Minibinder design against a DUF2513 domain-containing protein

Target, from Celeribacter halophilus (possibly one domain of the protein): MKRDPQIVRKILLEMETSEVNHFEEKLAIRGVLSKADTEQGKQNRTRAEHIRWMMDEGLIGMVPGSDVHVRVTAKGCDFLDAVRNDKIWKRTLDKLKVVGGEASLDVIKSIASKILLSVIESGLNQ

Starting binder, 81 residues: SGKLPIKHIYEFLRENAKSYTADERVDALQRMIDWVRATGFYNQNIVDFTEELIEVYEKYADDPEKAAEEARKVYEKYMNQ

Co-folded model of the target and the binder:
């Protein structure tokens, strides 16, 4: 699987705006069960694989006492806070391209946080 | 309990019964077991249900009507506990 941080950010933004479900388990299940020969099946599997990656990194976790429901963790919220702004995110991606485009989600968050802090401090110095 | 994921698995296979061979259904269910074990969605009922469906589709690969009947019985077992 090719890891795509833009898909991670998109999923977190979607989960932030959800009123009821923090995870669309039906789509993930359908993605796993789908045959590889449809574009929708491929997209559903890609989403499910990125959800797995996000769980492994601790951005999404199980709701306490639940076997099937997930939530965005505090770590996931902190990641989203760092990358939510489109201009900060673009700068973050530009820096990742310089180093070959692959980094852990922790490194990506650290880059975004440093850029965000720099922008805030520049505004405060005026 | 895992009932909502079990419902989604069963409904998918029923809705797509004509487009999947018995081997393709078994392959899809093997992927489901691997995915559930690798994610935070692990629940022994989901694994057990999926394994029982694999056994049904393997045993009745040449008898689609019997496979569908036995799969329904497995589904109802897990939904009624």
């Amino acid at each position: 699987m090719k890891r795509d941080p833009q898909i991670v950010r998109k999923i977190l933004l979607e989960m932030e705006t959800s009123e009821v479900n923090h995870f669309e388990e039906k789509l993930a299940i359908r993605g796993v069960l789908s045959k590889a020969d449809t574009e929708q099946g491929k997209q559903n599997r890609t989403r499910a694989e990125h959800i797995r990656w996000m769980m492994d990194e601790g951005l999404i976790g199980m709701v306490p006492g639940s076997d099937v429901h997930v939530r965005v963790t505090a770590k996931g919220c902190d990641f989203l806070d760092a990358v939510r702004n489109d201009k900060i995110w673009k700068r973050t991606l530009d820096k990742l391209k310089v180093v070959g485009g692959e980094a852990s989600l922790d490194v990506i968050k650290s880059i975004a946080s440093k850029i965000l802090l720099s922008v805030i401090e520049s505004g405060l110095n005026q | 309990s895992g009932k909502l994921p079990i419902k989604h698995i069963y409904e998918f296979l029923r809705e797509n019964a004509k487009s999947y061979t018995a081997d393709e259904r078994v392959d899809a269910l093997q992927r489901m077991i691997d995915w559930v074990r690798a994610t935070g969605f692990y629940n022994q009922n989901i694994v057990d249900f999926t394994e029982e469906l694999i056994e049904v589709y393997e045993k009745y690969a040449d008898d689609p009507e019997k496979a569908a009947e036995e799969a329904r019985k497995v589904y109802e077992k897990y939904m009624n506990q």

The site centered on a target helix carrying hydrophobic A28, I29, V32 and L33, followed by a loop with S34 and K35. Nearby lay a helical stretch from R45 to D56, strand residues M62 and V70, and a loop with D67 and V68. The binder faced it mainly with its first two helices and the loops following them.

All structures and binding outcomes here were computed, and none was measured. Each step mutated the baseline, the best design up to that point, and was compared with it. Mutations always refer to the binder.

Step 1. E24->R left predicted binding about the same, and the baseline stayed. In helix 2, the binder's E24 had formed a salt bridge with target K35, whereas arginine, sharing the lysine's charge, found no lasting partner. Binder S19 and Y20 also lost their contacts with K35, while binder F12 gained one with target S34 and binder R31 with K35, perhaps compensating.

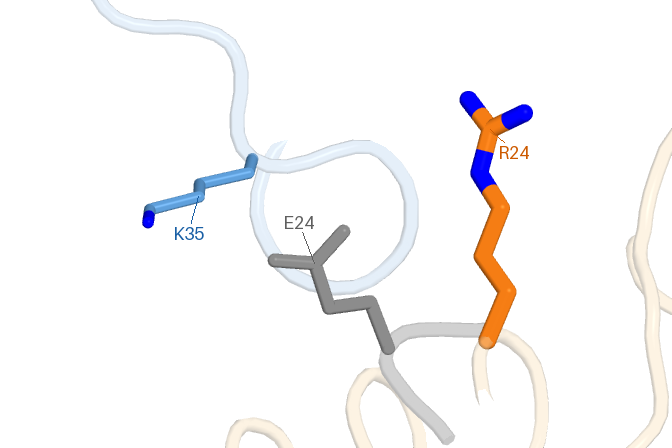
E24->R near target K35, with the old side chain in gray, the new one in orange and target residues in blue. Each close-up shows one of several predicted models, with close polar atoms joined by dashes; only those that persist from model to model count as bonds in the text.

Step 2. I46->V made no real difference to computed binding and was not kept. Neither side chain at this helix 3 position made steady contact with the target.

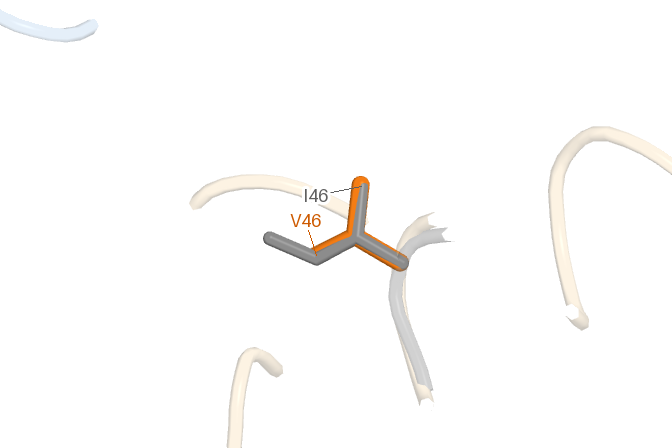
I46->V, with the old binder overlaid on the new pose and no target residue near enough to draw.

Step 3. A38->G was predicted to strengthen binding greatly and became the baseline. Alanine and glycine alike only grazed target R52 and D56 from the end of helix 2. The new contacts arose elsewhere: the binder's G2 backbone hydrogen-bonded to target D67, binder R31 packed against target R45, and binder W35 hydrogen-bonded to the backbone of target A48. Removing the methyl group, or freeing the backbone, may have let the binder settle more snugly.

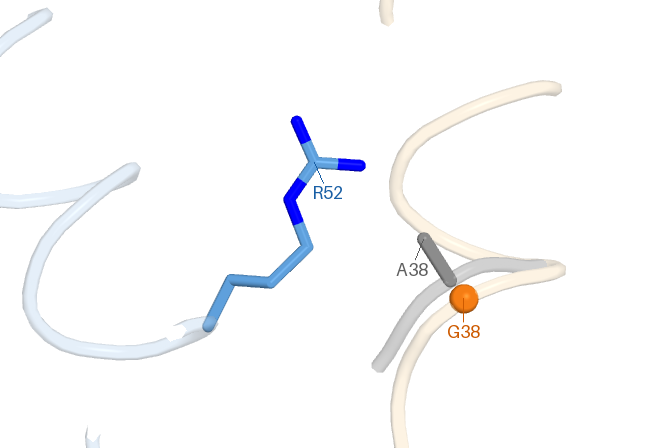
A38->G beside target R52.

Step 4. S19->T came out level in the prediction and was set aside. This helix 1 position hydrogen-bonded to target K35 through its backbone, which threonine did just as serine had.

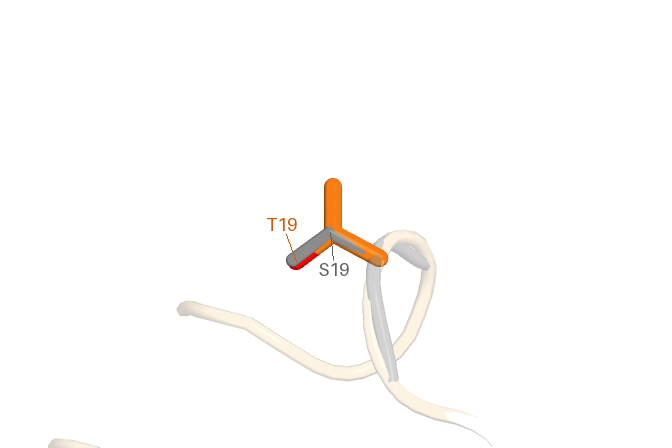
S19->T, with no target residue near enough to draw.

Step 5. R31->N brought a large predicted loss and was dropped. From helix 2, the arginine had hydrogen-bonded to the backbone of target V32, L33 and S34, and had lain against target R45 despite their like charges. Asparagine only brushed V32 and R45. Although it can donate hydrogen bonds, it was probably too short to make them here.

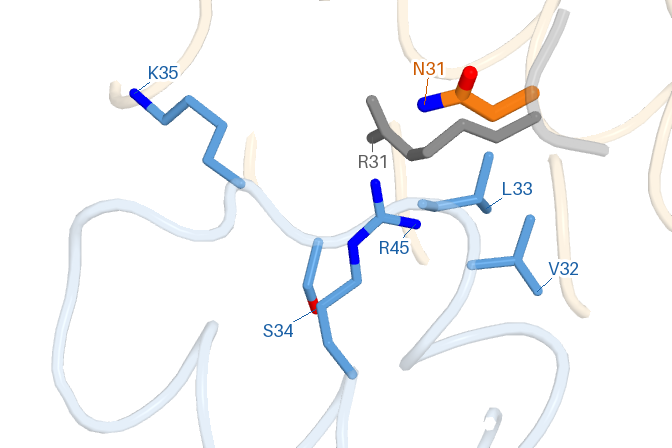
R31->N with target V32, L33, S34, K35 and R45.

Step 6. L4->H + E24->R came out far behind in the prediction, and neither was kept. In helix 1, leucine had packed against target V68, while the more polar histidine merely skimmed target E25 and D67. Arginine again gave up the salt bridge to target K35. Since E24->R alone had been neutral, the lost leucine contact is the likelier cause, but that earlier test used a different baseline.

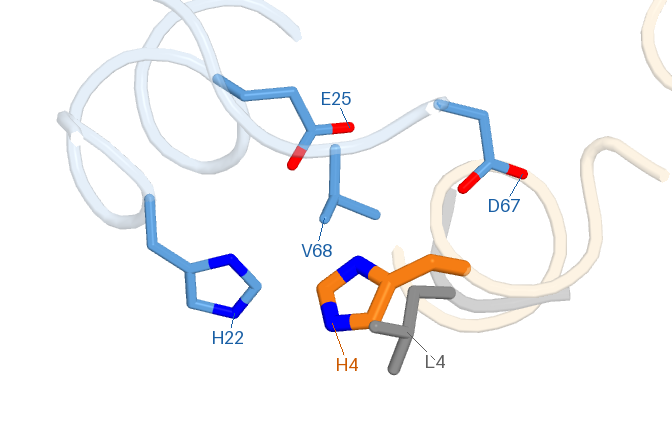
L4->H with target H22, E25, D67 and V68.

Step 7. R31->A sent computed binding sharply down and was discarded. Alanine kept only a glancing contact with target V32, losing the hydrogen bonds to the target backbone and the packing on R45. Together with the asparagine result, this suggested that the position needed both reach and a donor.

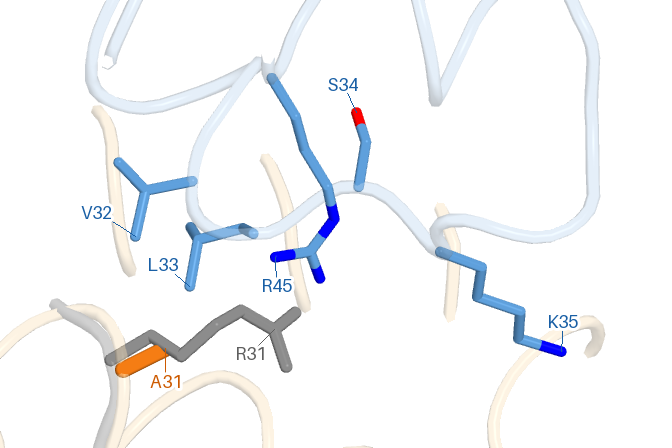
R31->A with target V32, L33, S34, K35 and R45.

Step 8. Y20->F was predicted to weaken binding, so tyrosine stayed. From the loop after helix 1, it had hydrogen-bonded to the backbone of target L33 and K35 and rested against K35. Phenylalanine preserved the packing alone, pointing to the missing hydroxyl as the cause.

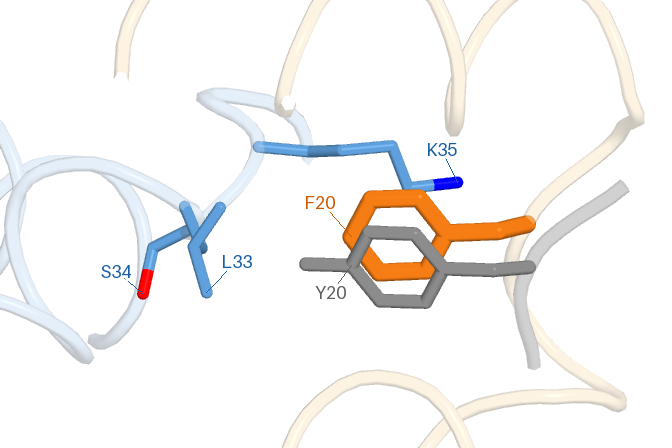
Y20->F with target L33, S34 and K35.

Step 9. Y20->K produced a large predicted loss and was not kept. The complex could not be modelled reliably, so the lysine's contacts are unknown. It removed the ring as well as the hydroxyl and would have put a positive charge near target K35, which may explain why it fared worse than phenylalanine.

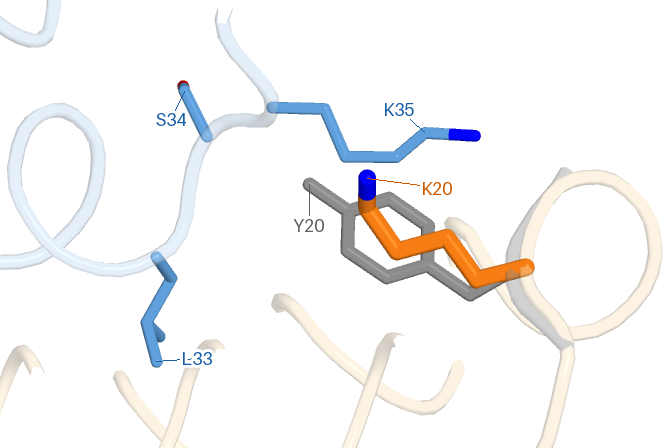
Y20->K, overlaid on the earlier design's pose, with target L33, S34 and K35.

Step 10. With H8->L, computed binding held roughly steady, and the baseline stood. Leucine packed against target K26 and I29 from helix 1, as histidine had, but could not keep the hydrogen bond to target E25. Binder W35 also lost its bond to the target's A48 backbone. Neither bond appeared essential.

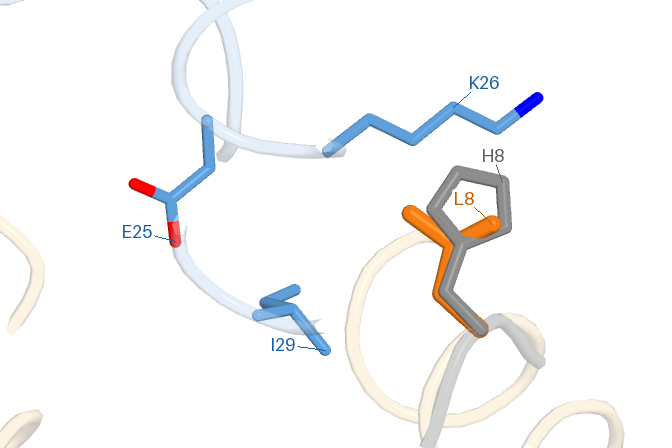
H8->L with target E25, K26 and I29.

Step 11. I9->E + L29->V fell far behind in the prediction, and the pair was dropped. Binder I9, in helix 1, had packed against target I29 and L33, while binder L29, in helix 2, had only grazed L33. The variant gave no trustworthy pose. A charge against that hydrophobic patch would plausibly be costly, but valine might also have disturbed the binder's own packing, and the effects were not separated.

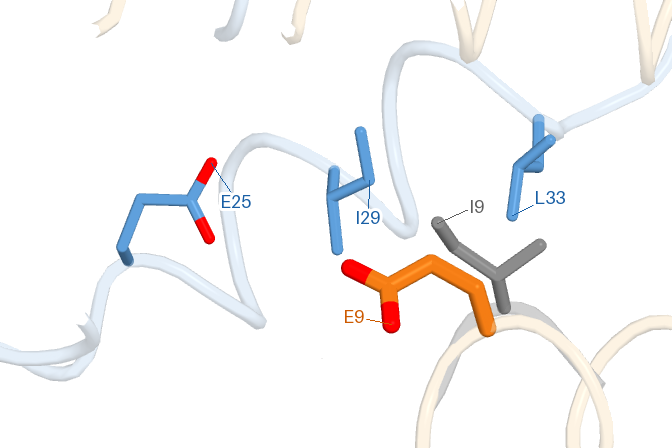
I9->E with target E25, I29 and L33.

Step 12. H8->W gave no clear predicted gain or loss and was not adopted. Tryptophan retained the packing on target K26 and I29, added H22, and traded the hydrogen bond to E25 for packing. The binder's S1 backbone also bonded to target D67. The position seemed to accept varied bulky side chains without rewarding extra surface.

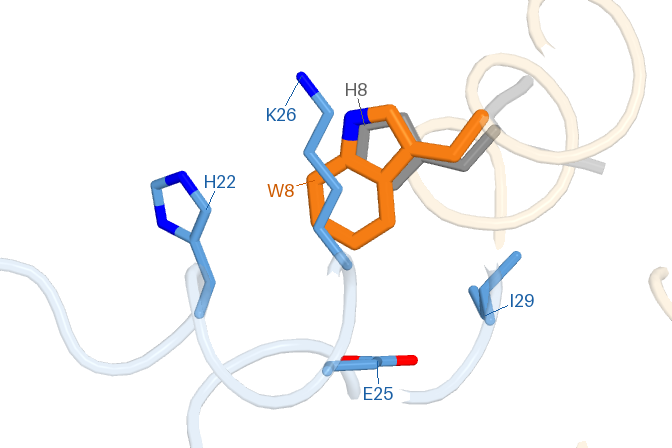
H8->W with target H22, E25, K26 and I29.

Step 13. For M32->P + G38->S, computed binding went down, and the baseline was unchanged. Methionine in helix 2 had covered target I29, V32 and L33, and proline no longer reached I29. Serine gained a hydrogen bond to target R52, but binder T39 lost its packing there. Proline may have distorted the helix, or serine may have undone the benefit of glycine; neither was tested alone.

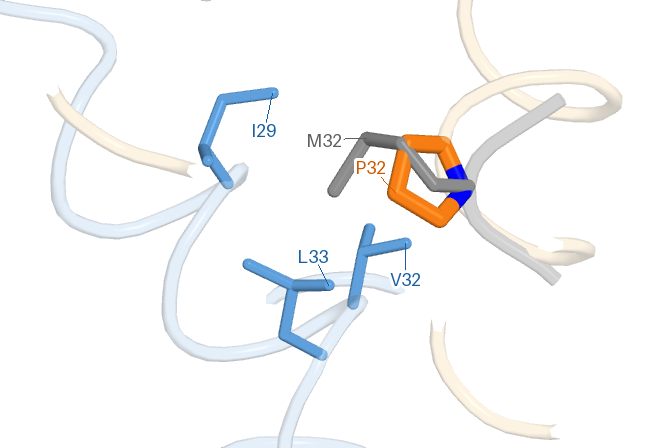
M32->P with target I29, V32 and L33.

Step 14. P5->F + R31->H came out ahead in the prediction and became the baseline. In helix 1, proline had packed only against target V68. Phenylalanine bridged V68 and I29, and its backbone hydrogen-bonded to target D67, plausibly through the amide hydrogen that proline lacks. The backbones of binder K3 and L4 also bonded to D67, and binder H8 bonded to target E24.

Histidine at binder position 31 lost the bonds to target L33 and S34 but kept the one to the V32 backbone and packed against V32 and R45. It thus retained contacts that asparagine and alanine had lost, probably with less repulsion from R45 than arginine. The gain could not be assigned to either mutation alone.

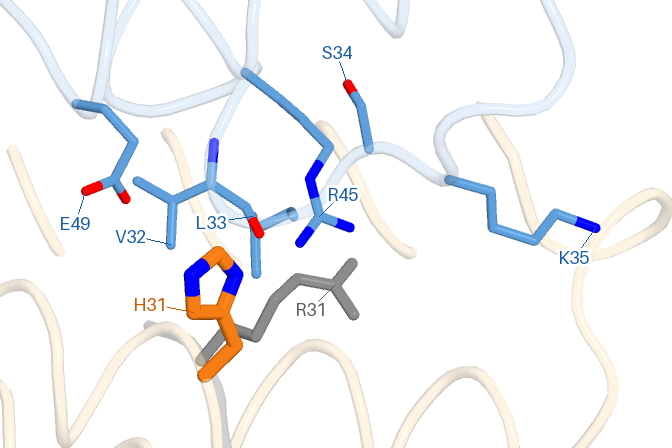
R31->H with target V32, L33, S34, K35, R45 and E49.

Step 15. W35->M was predicted to weaken binding severely and was discarded. From helix 2, the tryptophan had nestled among target A28, V32, A48, I51 and R52 and hydrogen-bonded to the A48 backbone. With methionine, no dependable pose emerged. A slimmer, flexible side chain probably could not fill the space occupied by the broad ring.

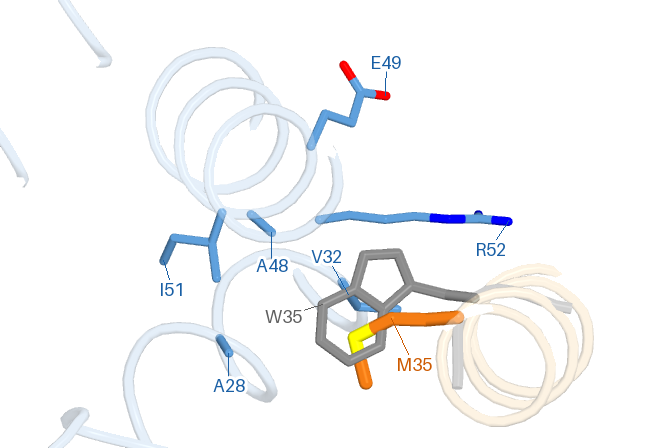
W35->M with target A28, V32, A48, E49, I51 and R52.

Step 16. L4->M + E24->D left computed binding essentially unchanged and was not carried forward. Methionine kept the leucine's packing on target V68 and backbone bond to D67, adding some packing on D67. Aspartate preserved the salt bridge to target K35. Each mutation conserved the chemistry of its position.

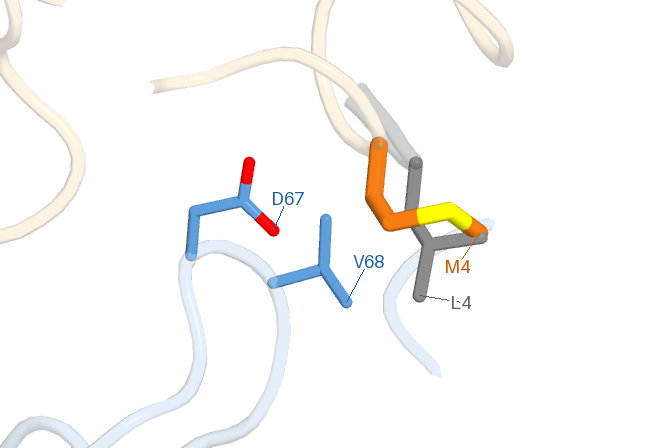
L4->M with target D67 and V68.

Step 17. G40->P finished about even in the prediction, so glycine remained. In the loop after helix 2, proline packed against target M55 and M62, which glycine had scarcely reached, and the binder's W35 backbone bonded to target R52. However, binder L4 and F5 lost their bonds to target D67, and binder H8 its bond to target E24. Gains at one end may have offset losses at the other.

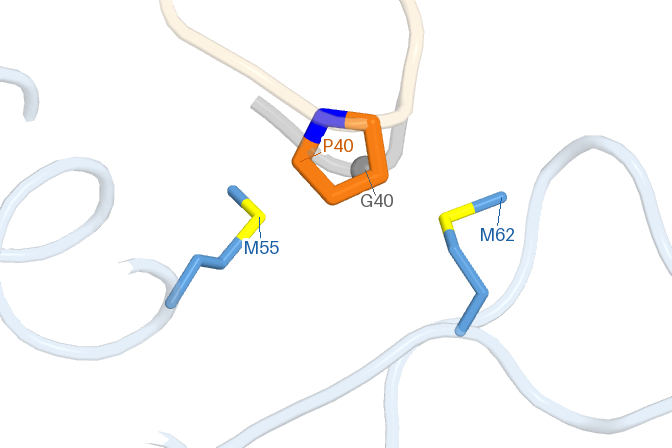
G40->P with target M55 and M62.

Step 18. N16->T + L29->R caused a large predicted loss and was not kept. Binder N16, in helix 1, had only brushed target R30, and binder L29 target L33, and the variant could not be placed reliably. Such light contacts do not explain the result. Arginine may have disrupted the binder's hydrophobic core, though threonine could also have contributed.

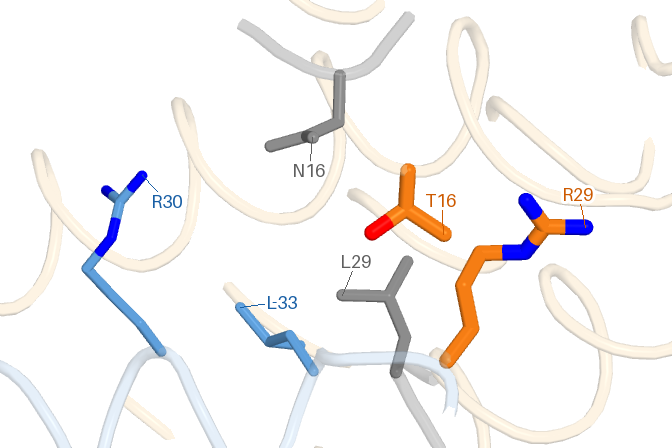
L29->R + N16->T, overlaid on the earlier design's pose, with target R30 and L33.

The best design came from step 14 and carried P5->F + R31->H + A38->G. It had a confidently modelled interface and came out far ahead of the start in predicted binding.

Final binder: SGKLFIKHIYEFLRENAKSYTADERVDALQHMIDWVRGTGFYNQNIVDFTEELIEVYEKYADDPEKAAEEARKVYEKYMNQ

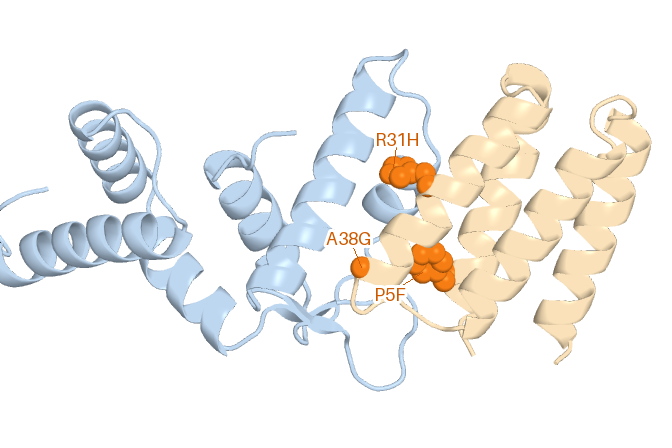
The final complex, with the target in pale blue, the binder in pale orange and side chains that differ from the start as orange spheres.

For this target, the predictions favor hydrophobic cover over its I29, V32 and L33, supplied by binder F5, I9, F12, A28 and M32, and a large aromatic, binder W35, between the target helices. At the edges, binder L4 and F5 covered target V68 beside backbone bonds to D67, and binder F41 lay against target M55, M62, V68 and V70. Several of these roles rest on modelled contacts alone.

The predictions also favor side chains that hydrogen-bond to the target backbone at V32 to K35: tyrosine at binder position 20, and arginine or, alongside F5, histidine at 31. Glycine was preferred to alanine at 38, while binder positions 8, 19, 24, 40 and 46 tolerated the changes tried. The predictions argue against shortening position 31 to asparagine or alanine, removing the hydroxyl at 20, or giving up the ring at 35. Less certainly, since they were tested only in pairs, they disfavor polar or charged residues at 4, 9 and 29 and proline at 32.